# Editing a nanobody against YkuS from Sporosarcina

The surface covered by the binder lay mainly along one helix of a YkuS family protein from Sporosarcina, together with the loop after it and the start of a second helix. It mixed small, nonpolar side chains with polar and charged ones. The binder was a nanobody (VHH) of 122 residues.

Target sequence: MKRIAIEQPYEDVATALQARGYETKMFNSDEDVKGYDIGVVRAINEGNTQEFDFPVVSMRGMTIEEAVDAVEHKANLMQ

Starting nanobody: QVQLVESGGGLVQAGGSLRLSCAASGRIGDDYVLGWFRQAPGKERDIVAAINWESGSTYYADSVKGRFTISRDNAKNTVYLQMNSLKPEDTAVYYCNANRGGGRYSSDYSSWGQGTQVTVSS

A model of the two together, with the target as the first chain:
Amino acid sequence: MKRIAIEQPYEDVATALQARGYETKMFNSDEDVKGYDIGVVRAINEGNTQEFDFPVVSMRGMTIEEAVDAVEHKANLMQ
Amino acid sequence: QVQLVESGGGLVQAGGSLRLSCAASGRIGDDYVLGWFRQAPGKERDIVAAINWESGSTYYADSVKGRFTISRDNAKNTVYLQMNSLKPEDTAVYYCNANRGGGRYSSDYSSWGQGTQVTVSS
């Protein structure tokens, strides 16, 4: 099962993904996040971008349901 | 080893309300998420609402926001779905689900109840 890292404060996204069977972990912006398959982040900042070794879904401009669907789509492509 | 029993379904007129209950037996650990899913005839089972057992964090599908409320009673090992302002399109079999988020090697995916029919007449 894919492992999803989710930036605070999006506990509701984590809850939805857990209900769909994904392993999730909440993180704060100042945490070192490694070893996950997909990330959910507040926004992608160009000037102070936290580097991730996995693809991310940005919450900017998305509803919670849209973000959850985007994560699931990415997870399905990784089979 | 969580067993789930749904109750509270029935026939109701549009605009009406129902409250579904999902009683869990067995241990519910800190990493469980309980949720309600529904399946209408000819459609896939779809998530309605979910609640993190430990934190109380909730999720709602866009189609039910503002009308449905998920809640839990830790003392009774029970999750509720309060459904208000019901519409004919809410007609479905409603299933309770318990899903365990676990460590890297969790082999348990989910437990499902048998379902309870909700029918909303126009």

Nothing here was measured: the structures were predicted, and each effect came from comparing computed assessments of the modelled interfaces. Residues are numbered sequentially along each chain, not by an antibody scheme.

In the starting model, the binder's Val33, in the CDR1 loop, rested against target Gln18 and Ala19. In CDR2, Asn52 and Ser57 hydrogen-bonded to target Gln18 and Thr15 respectively, while Tyr59 lay against target Ala16 and Ile64. Framework Asp62 made a backbone hydrogen bond with target Glu65, despite their like charges. This design was the first running best, and every edited position below belongs to the binder.

## Gly102→Arg/Gly103→Tyr/Arg104→His

With Gly102→Arg/Gly103→Tyr/Arg104→His, predicted affinity was lower than for the starting design. These CDR3 residues had only grazed target Glu23, and afterwards the binder could not be placed reliably. Glycine allows backbone shapes that other residues resist, so the loop may have lost a useful conformation, although no single edit could be blamed.

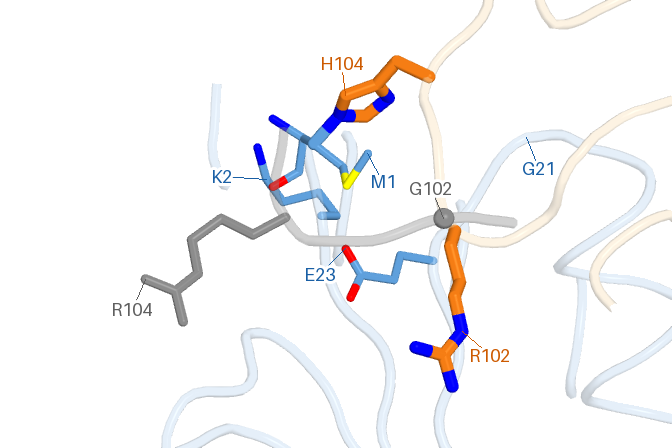
Gly102→Arg and Arg104→His near target Met1, Gly21 and Glu23, with old side chains gray, new ones orange and target residues blue. Only one of the repeated predictions is pictured each time, with dashes for its possible hydrogen bonds; the text goes by what most predictions agree on, which may be fewer bonds.

## Tyr59→Ala

Tyr59→Ala was expected to reduce affinity. The CDR2 tyrosine had covered target Ala16 and Ile64, a nonpolar patch spanning both helices, and with alanine the binding position became uncertain. A methyl group probably could not fill the space left by the ring.

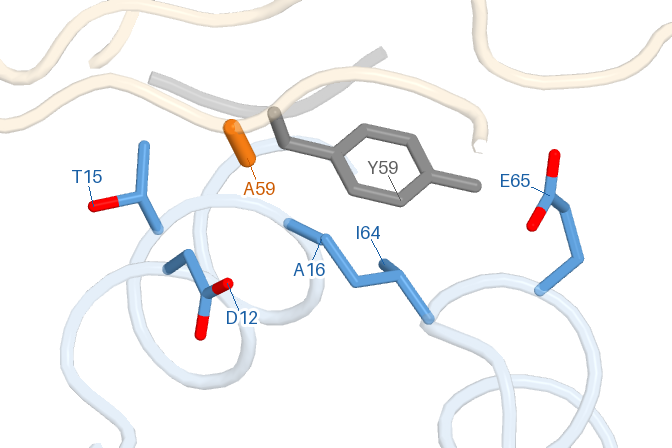
Tyr59→Ala beside target Ala16, Ile64 and Glu65.

## Tyr59→Phe/Asn99→Ser

For Tyr59→Phe/Asn99→Ser, predicted affinity was much lower, and no dependable complex emerged. Phenylalanine kept the ring that had met target Ala16 and Ile64 but lacked the hydroxyl. Serine shortened a CDR3 residue that had brushed the target from Gln18 to Gly21. Either loss could have mattered, so this did not establish a need for the hydroxyl.

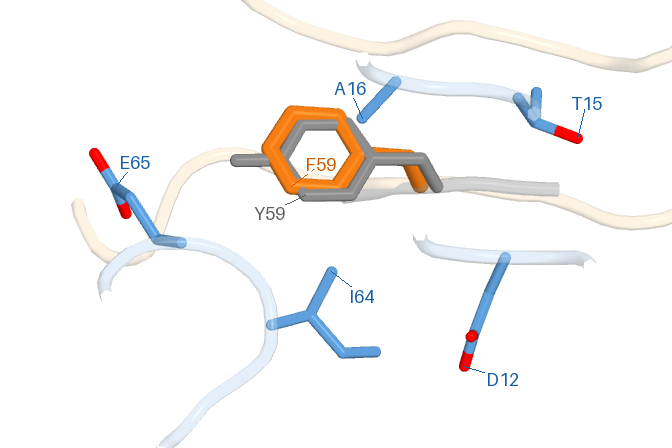
Tyr59→Phe with target Asp12, Ala16 and Ile64.

## Asn52→Phe/Asn99→Asp

The pair Asn52→Phe/Asn99→Asp was expected to reduce affinity sharply. Asn52 had hydrogen-bonded to target Gln18, which a phenylalanine side chain cannot do, and aspartate brought a negative charge to a position near the end of the target helix. Helix ends of this kind expose carbonyl oxygens, which could repel it, but the new model was too uncertain to confirm that.

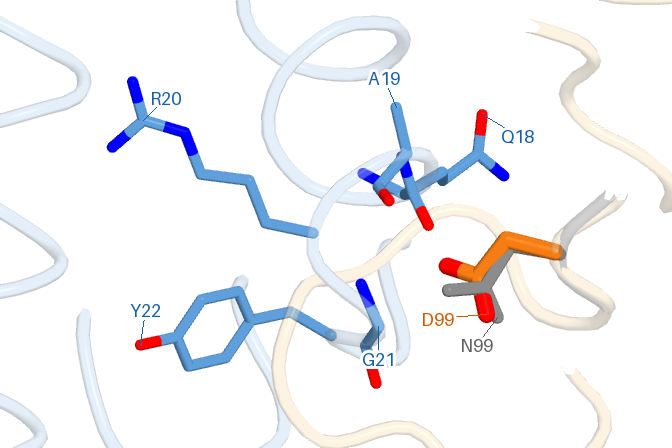
Asn99→Asp, laid onto the earlier design's pose, near target Gln18, Ala19 and Arg20.

## Asn52→Arg/Ser57→Arg/Asn99→Lys

Asn52→Arg/Ser57→Arg/Asn99→Lys gave a far lower predicted affinity and left the binder's placement unresolved. Long, positive side chains replaced compact polar ones, including the hydrogen-bond partners of target Gln18 and Thr15. Although target Glu11 and Asp12 offered opposite charges nearby, there may have been too little room for such bulk.

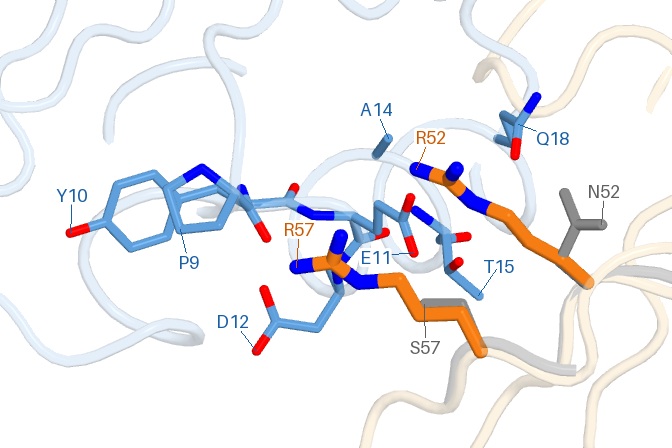
Asn52→Arg and Ser57→Arg, overlaid on the earlier design's pose, with target Glu11, Asp12, Thr15 and Gln18.

## Val33→Ile

After Val33→Ile, predicted affinity was much lower. Valine had sat against target Gln18 and Ala19, whereas the isoleucine version had no trustworthy docking position. Isoleucine is similarly nonpolar and only one carbon larger, which suggested a snug fit against the helix with little spare room.

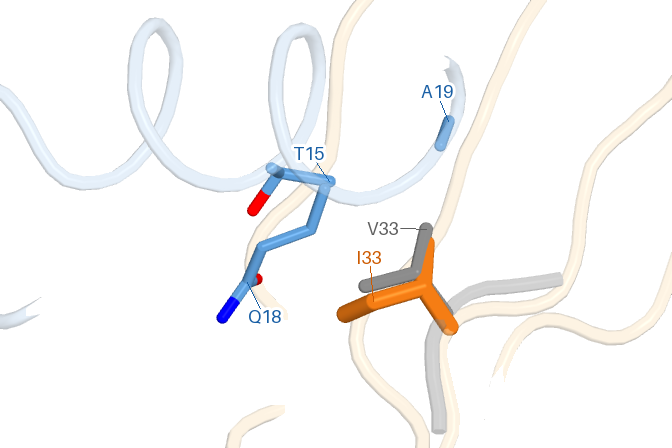
Val33→Ile facing target Thr15, Gln18 and Ala19.

## Ala50→Asn/Ser57→Ala/Asn99→His

Together, Ala50→Asn/Ser57→Ala/Asn99→His were expected to reduce affinity greatly. In CDR2, Ala50 had lightly met target Thr15 and Ala19, and the Ser57 hydrogen bond to Thr15 depended on a residue now stripped of its hydroxyl. With no reliable new arrangement to inspect, crowding by the larger Asn50 or His99 was as plausible a cause as the missing hydroxyl.

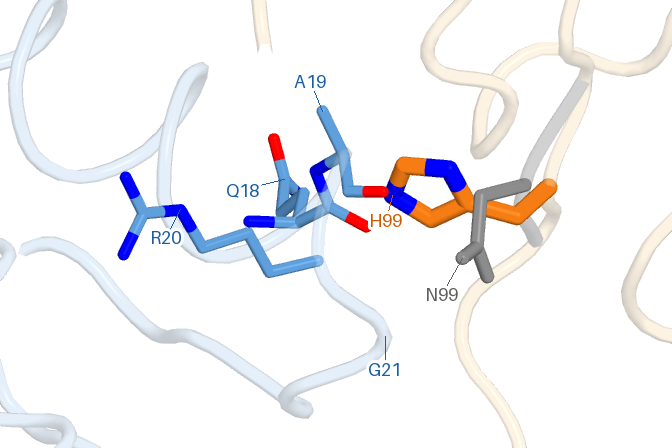
Asn99→His, placed on the earlier design's pose, beside target Gln18, Ala19, Arg20 and Gly21.

## Ile51→Val/Ser57→Pro/Thr58→Ser

Predicted affinity for Ile51→Val/Ser57→Pro/Thr58→Ser was far lower, and the modelled binding mode was doubtful. Ile51 and Thr58 had only skimmed target Thr15 and Asp12 respectively. Proline removed the serine hydroxyl and constrained the backbone, possibly distorting CDR2, though its effect was not isolated. The starting design remained the running best.

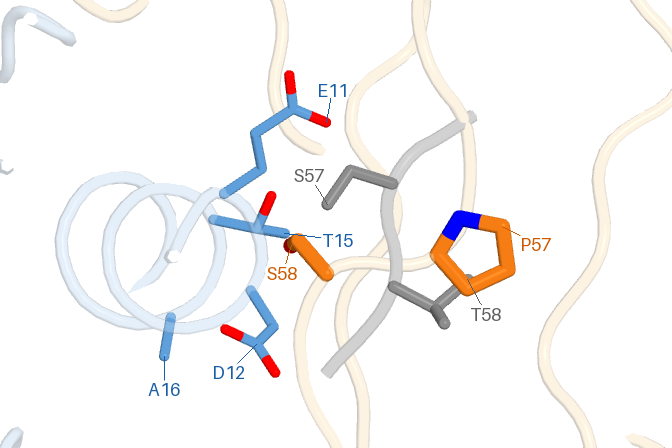
Ser57→Pro and Thr58→Ser, superimposed on the earlier design's pose, near target Glu11, Asp12 and Thr15.

## Thr58→Ala

With Thr58→Ala, predicted affinity was higher, and this design became the running best. Both threonine and alanine made only marginal contact with target Asp12, so the local contact did not explain the gain.

The differences appeared elsewhere. The binder's Asp31 and Asn99 gained backbone hydrogen bonds to target Gln18, and Val33 extended its contact to Thr15. Meanwhile, the hydrogen bonds from Asn52 to Gln18 and from Ser57 to Thr15 disappeared. Trimming this CDR2 side chain may have let the binder settle differently on the helix.

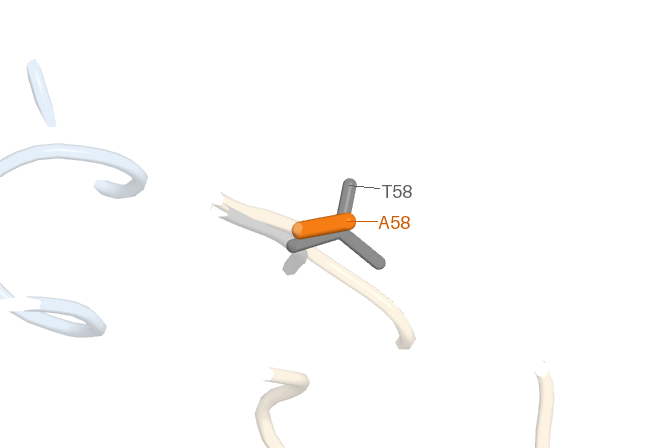
Thr58→Ala, with no target residue close enough to be drawn.

## Arg104→Asn

Arg104→Asn left predicted affinity about the same and was not carried forward. Arginine had made glancing contact with target Glu23, and asparagine had no consistent partner. The opposite charges had apparently contributed little, as is common for exposed residues at an interface's rim.

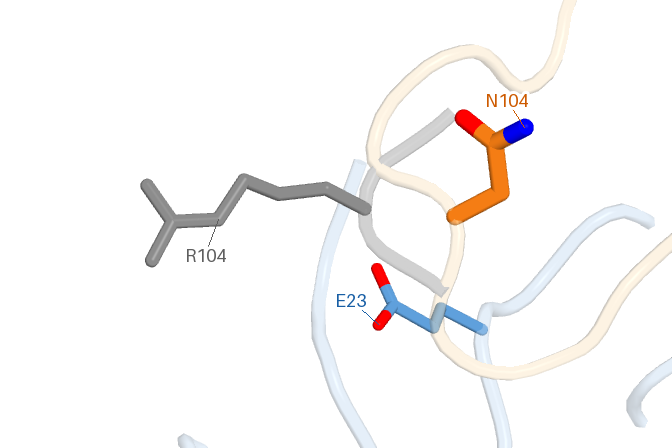
Arg104→Asn near target Glu23.

## Asp31→Thr/Tyr59→Leu

Asp31→Thr/Tyr59→Leu was expected to reduce affinity substantially, and the complex could no longer be modelled with confidence. In the running best, Asp31 of CDR1 had a backbone hydrogen bond to target Gln18, and Tyr59 contacted Ala16, Ile64 and Glu65. Branched leucine may have matched that patch poorly compared with a flat ring, or threonine may have disturbed CDR1.

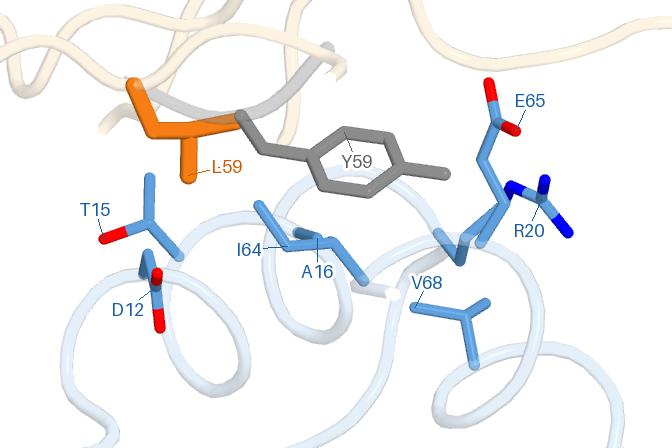
Tyr59→Leu among target Ala16, Ile64, Glu65 and Val68.

## Ile51→Ser/Gly101→Leu/Gly103→Leu

For Ile51→Ser/Gly101→Leu/Gly103→Leu, predicted affinity was lower. Ser51 kept a faint contact with target Thr15. In CDR3, Leu101 pressed against target Gln18, which glycine had merely brushed, while Leu103 lost the slight contact with Glu23.

Elsewhere, the binder's Ile47 met target Ala16, and Asn52 reached Thr15 and regained its hydrogen bond to Gln18. However, Asp31 lost its backbone bond to Gln18, Val33 left Thr15, and Ser55 lost a hydrogen bond to target Glu11. The new contacts apparently did not make up for those displaced.

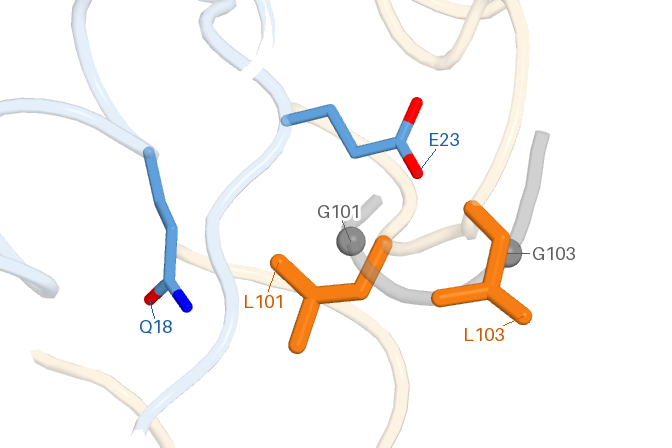
Gly101→Leu and Gly103→Leu with target Gln18 and Glu23.

## Tyr59→Arg

On its own, Tyr59→Arg made predicted affinity much lower. Tyrosine's contacts with target Ala16, Ile64 and Glu65 gave way to an uncertain binding position. Arginine might have paired with Glu65, but a flexible, charged side chain was probably a poor cover for the nonpolar part of this patch.

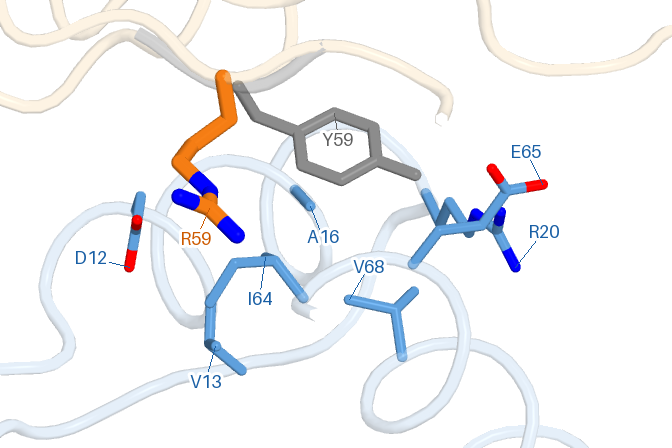
Tyr59→Arg, laid onto the earlier design's pose, near target Ala16, Arg20, Ile64 and Glu65.

## Glu54→Arg/Arg100→Lys

The combination Glu54→Arg/Arg100→Lys was expected to enhance affinity, and both edits joined Ala58 in the running best. In CDR2, Glu54 had lacked a regular partner, whereas arginine just reached target Glu11. In CDR3, lysine kept arginine's light contact with target Gln18. Reversing a negative charge near Glu11 could have improved the electrostatics, but neither edit was tried alone.

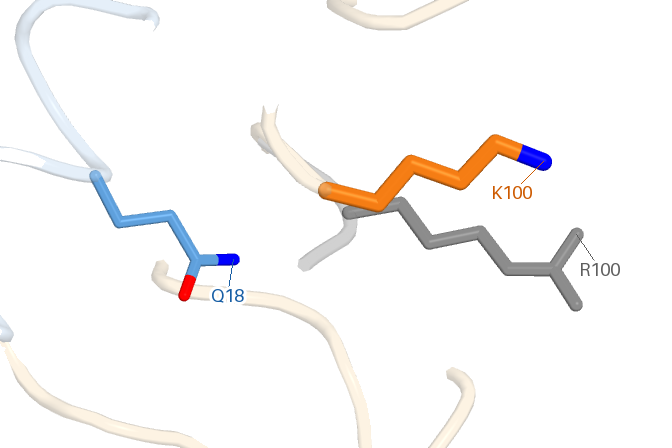
Arg100→Lys beside target Gln18.

## Tyr59→His/Asn99→Pro/Gly101→Asp

Tyr59→His/Asn99→Pro/Gly101→Asp brought a steep drop in predicted affinity, with no reliable placement of the binder. Histidine offered a smaller, more polar ring to target Ala16, Ile64 and Glu65. Proline, which is rigid and lacks a backbone NH, replaced a residue with a backbone hydrogen bond to Gln18. Aspartate added charge where glycine had skirted target Gln18, Gly21 and Tyr22. Any of these could have contributed.

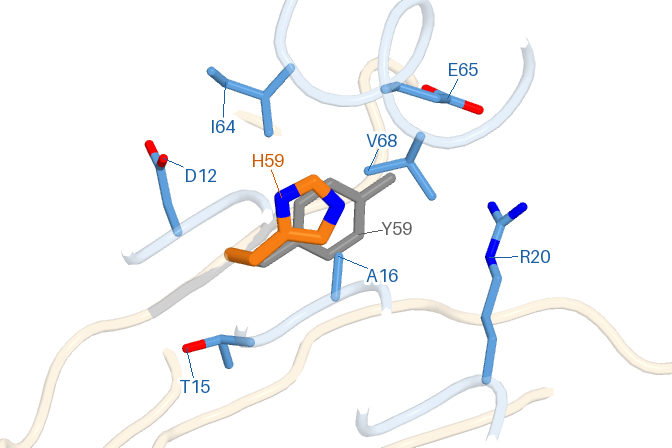
Tyr59→His, overlaid on the earlier design's pose, with target Ala16, Ile64 and Glu65.

## Leu34→Val/Ser57→Ala/Ser107→Gly

With Leu34→Val/Ser57→Ala/Ser107→Gly, predicted affinity was higher, and all three edits were kept. Positions 34 in CDR1 and 107 in CDR3 had no lasting target contact before or after, and Ala57 leaned against target Glu11 just as serine had. These contacts did not account for the gain, which may have come from changes in loop shape.

Ser57→Ala had earlier been part of a design with much lower predicted affinity. Here it had different companions, and the serine's hydrogen bond to target Thr15 had already been lost with Thr58→Ala, so the hydroxyl may have become dispensable.

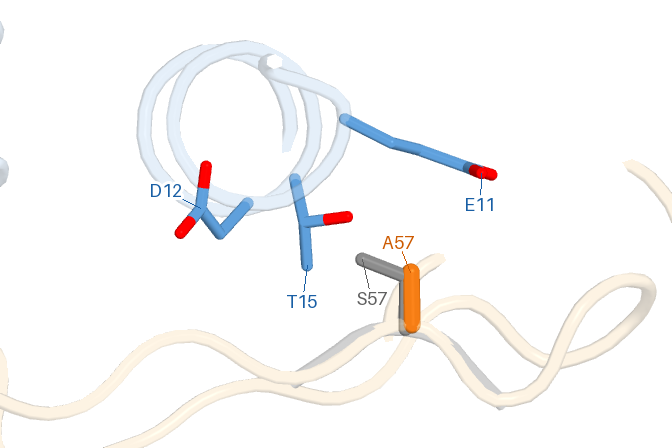
Ser57→Ala near target Glu11, Asp12 and Thr15.

## The overall best design

The best design carried Leu34→Val/Glu54→Arg/Ser57→Ala/Thr58→Ala/Arg100→Lys/Ser107→Gly. Its predicted affinity was far higher than that of the start, and its interface was modelled with confidence.

Final nanobody: QVQLVESGGGLVQAGGSLRLSCAASGRIGDDYVVGWFRQAPGKERDIVAAINWRSGAAYYADSVKGRFTISRDNAKNTVYLQMNSLKPEDTAVYYCNANKGGGRYSGDYSSWGQGTQVTVSS

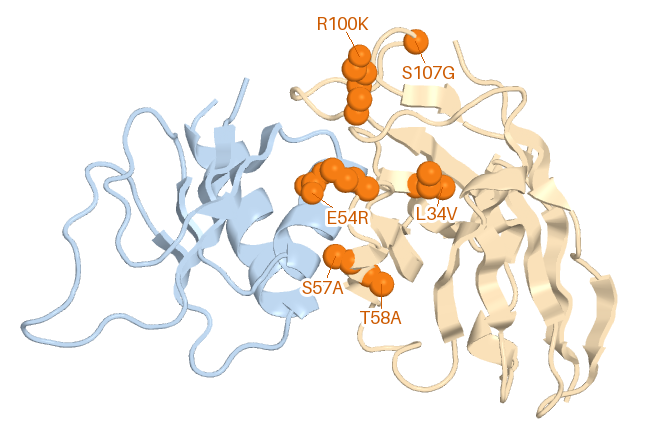
The whole final complex, with the target pale blue, the binder pale orange and side chains that differ from the start as orange spheres.

## What this target wants from a binder

The predictions favored a close, largely nonpolar fit along the target helix. The binder's Val33 lay against target Thr15, Gln18 and Ala19, flanked by framework Phe37 on Ala19 and Ile47 on Ala16. Tyr59 covered target Ala16, Ile64 and Glu65. Valine at 33 and tyrosine at 59 had the most direct support, since every single edit at either position lowered predicted affinity.

Hydrogen bonds surrounded this core. The binder's Asp31 and Asn99 held target Gln18 through backbone bonds, Ser55 bonded to Glu11, and Asp62 engaged Thr63 and Glu65. In CDR3, Gly103 and Arg104 paired backbone to backbone with target Gly21, while Arg104 also rested on Met1 and Tyr105 on Arg20.

At the edges, the predictions favored alanine at binder position 58 and, as parts of combined edits, alanine at 57 and arginine at 54 near target Glu11. They argued against enlarging Val33 or replacing Tyr59. More tentatively, because these edits came only in groups, they disfavored changing Asn99, adding bulk at 52 or 57, introducing proline at 57, and giving larger side chains to the glycines at 101 to 103.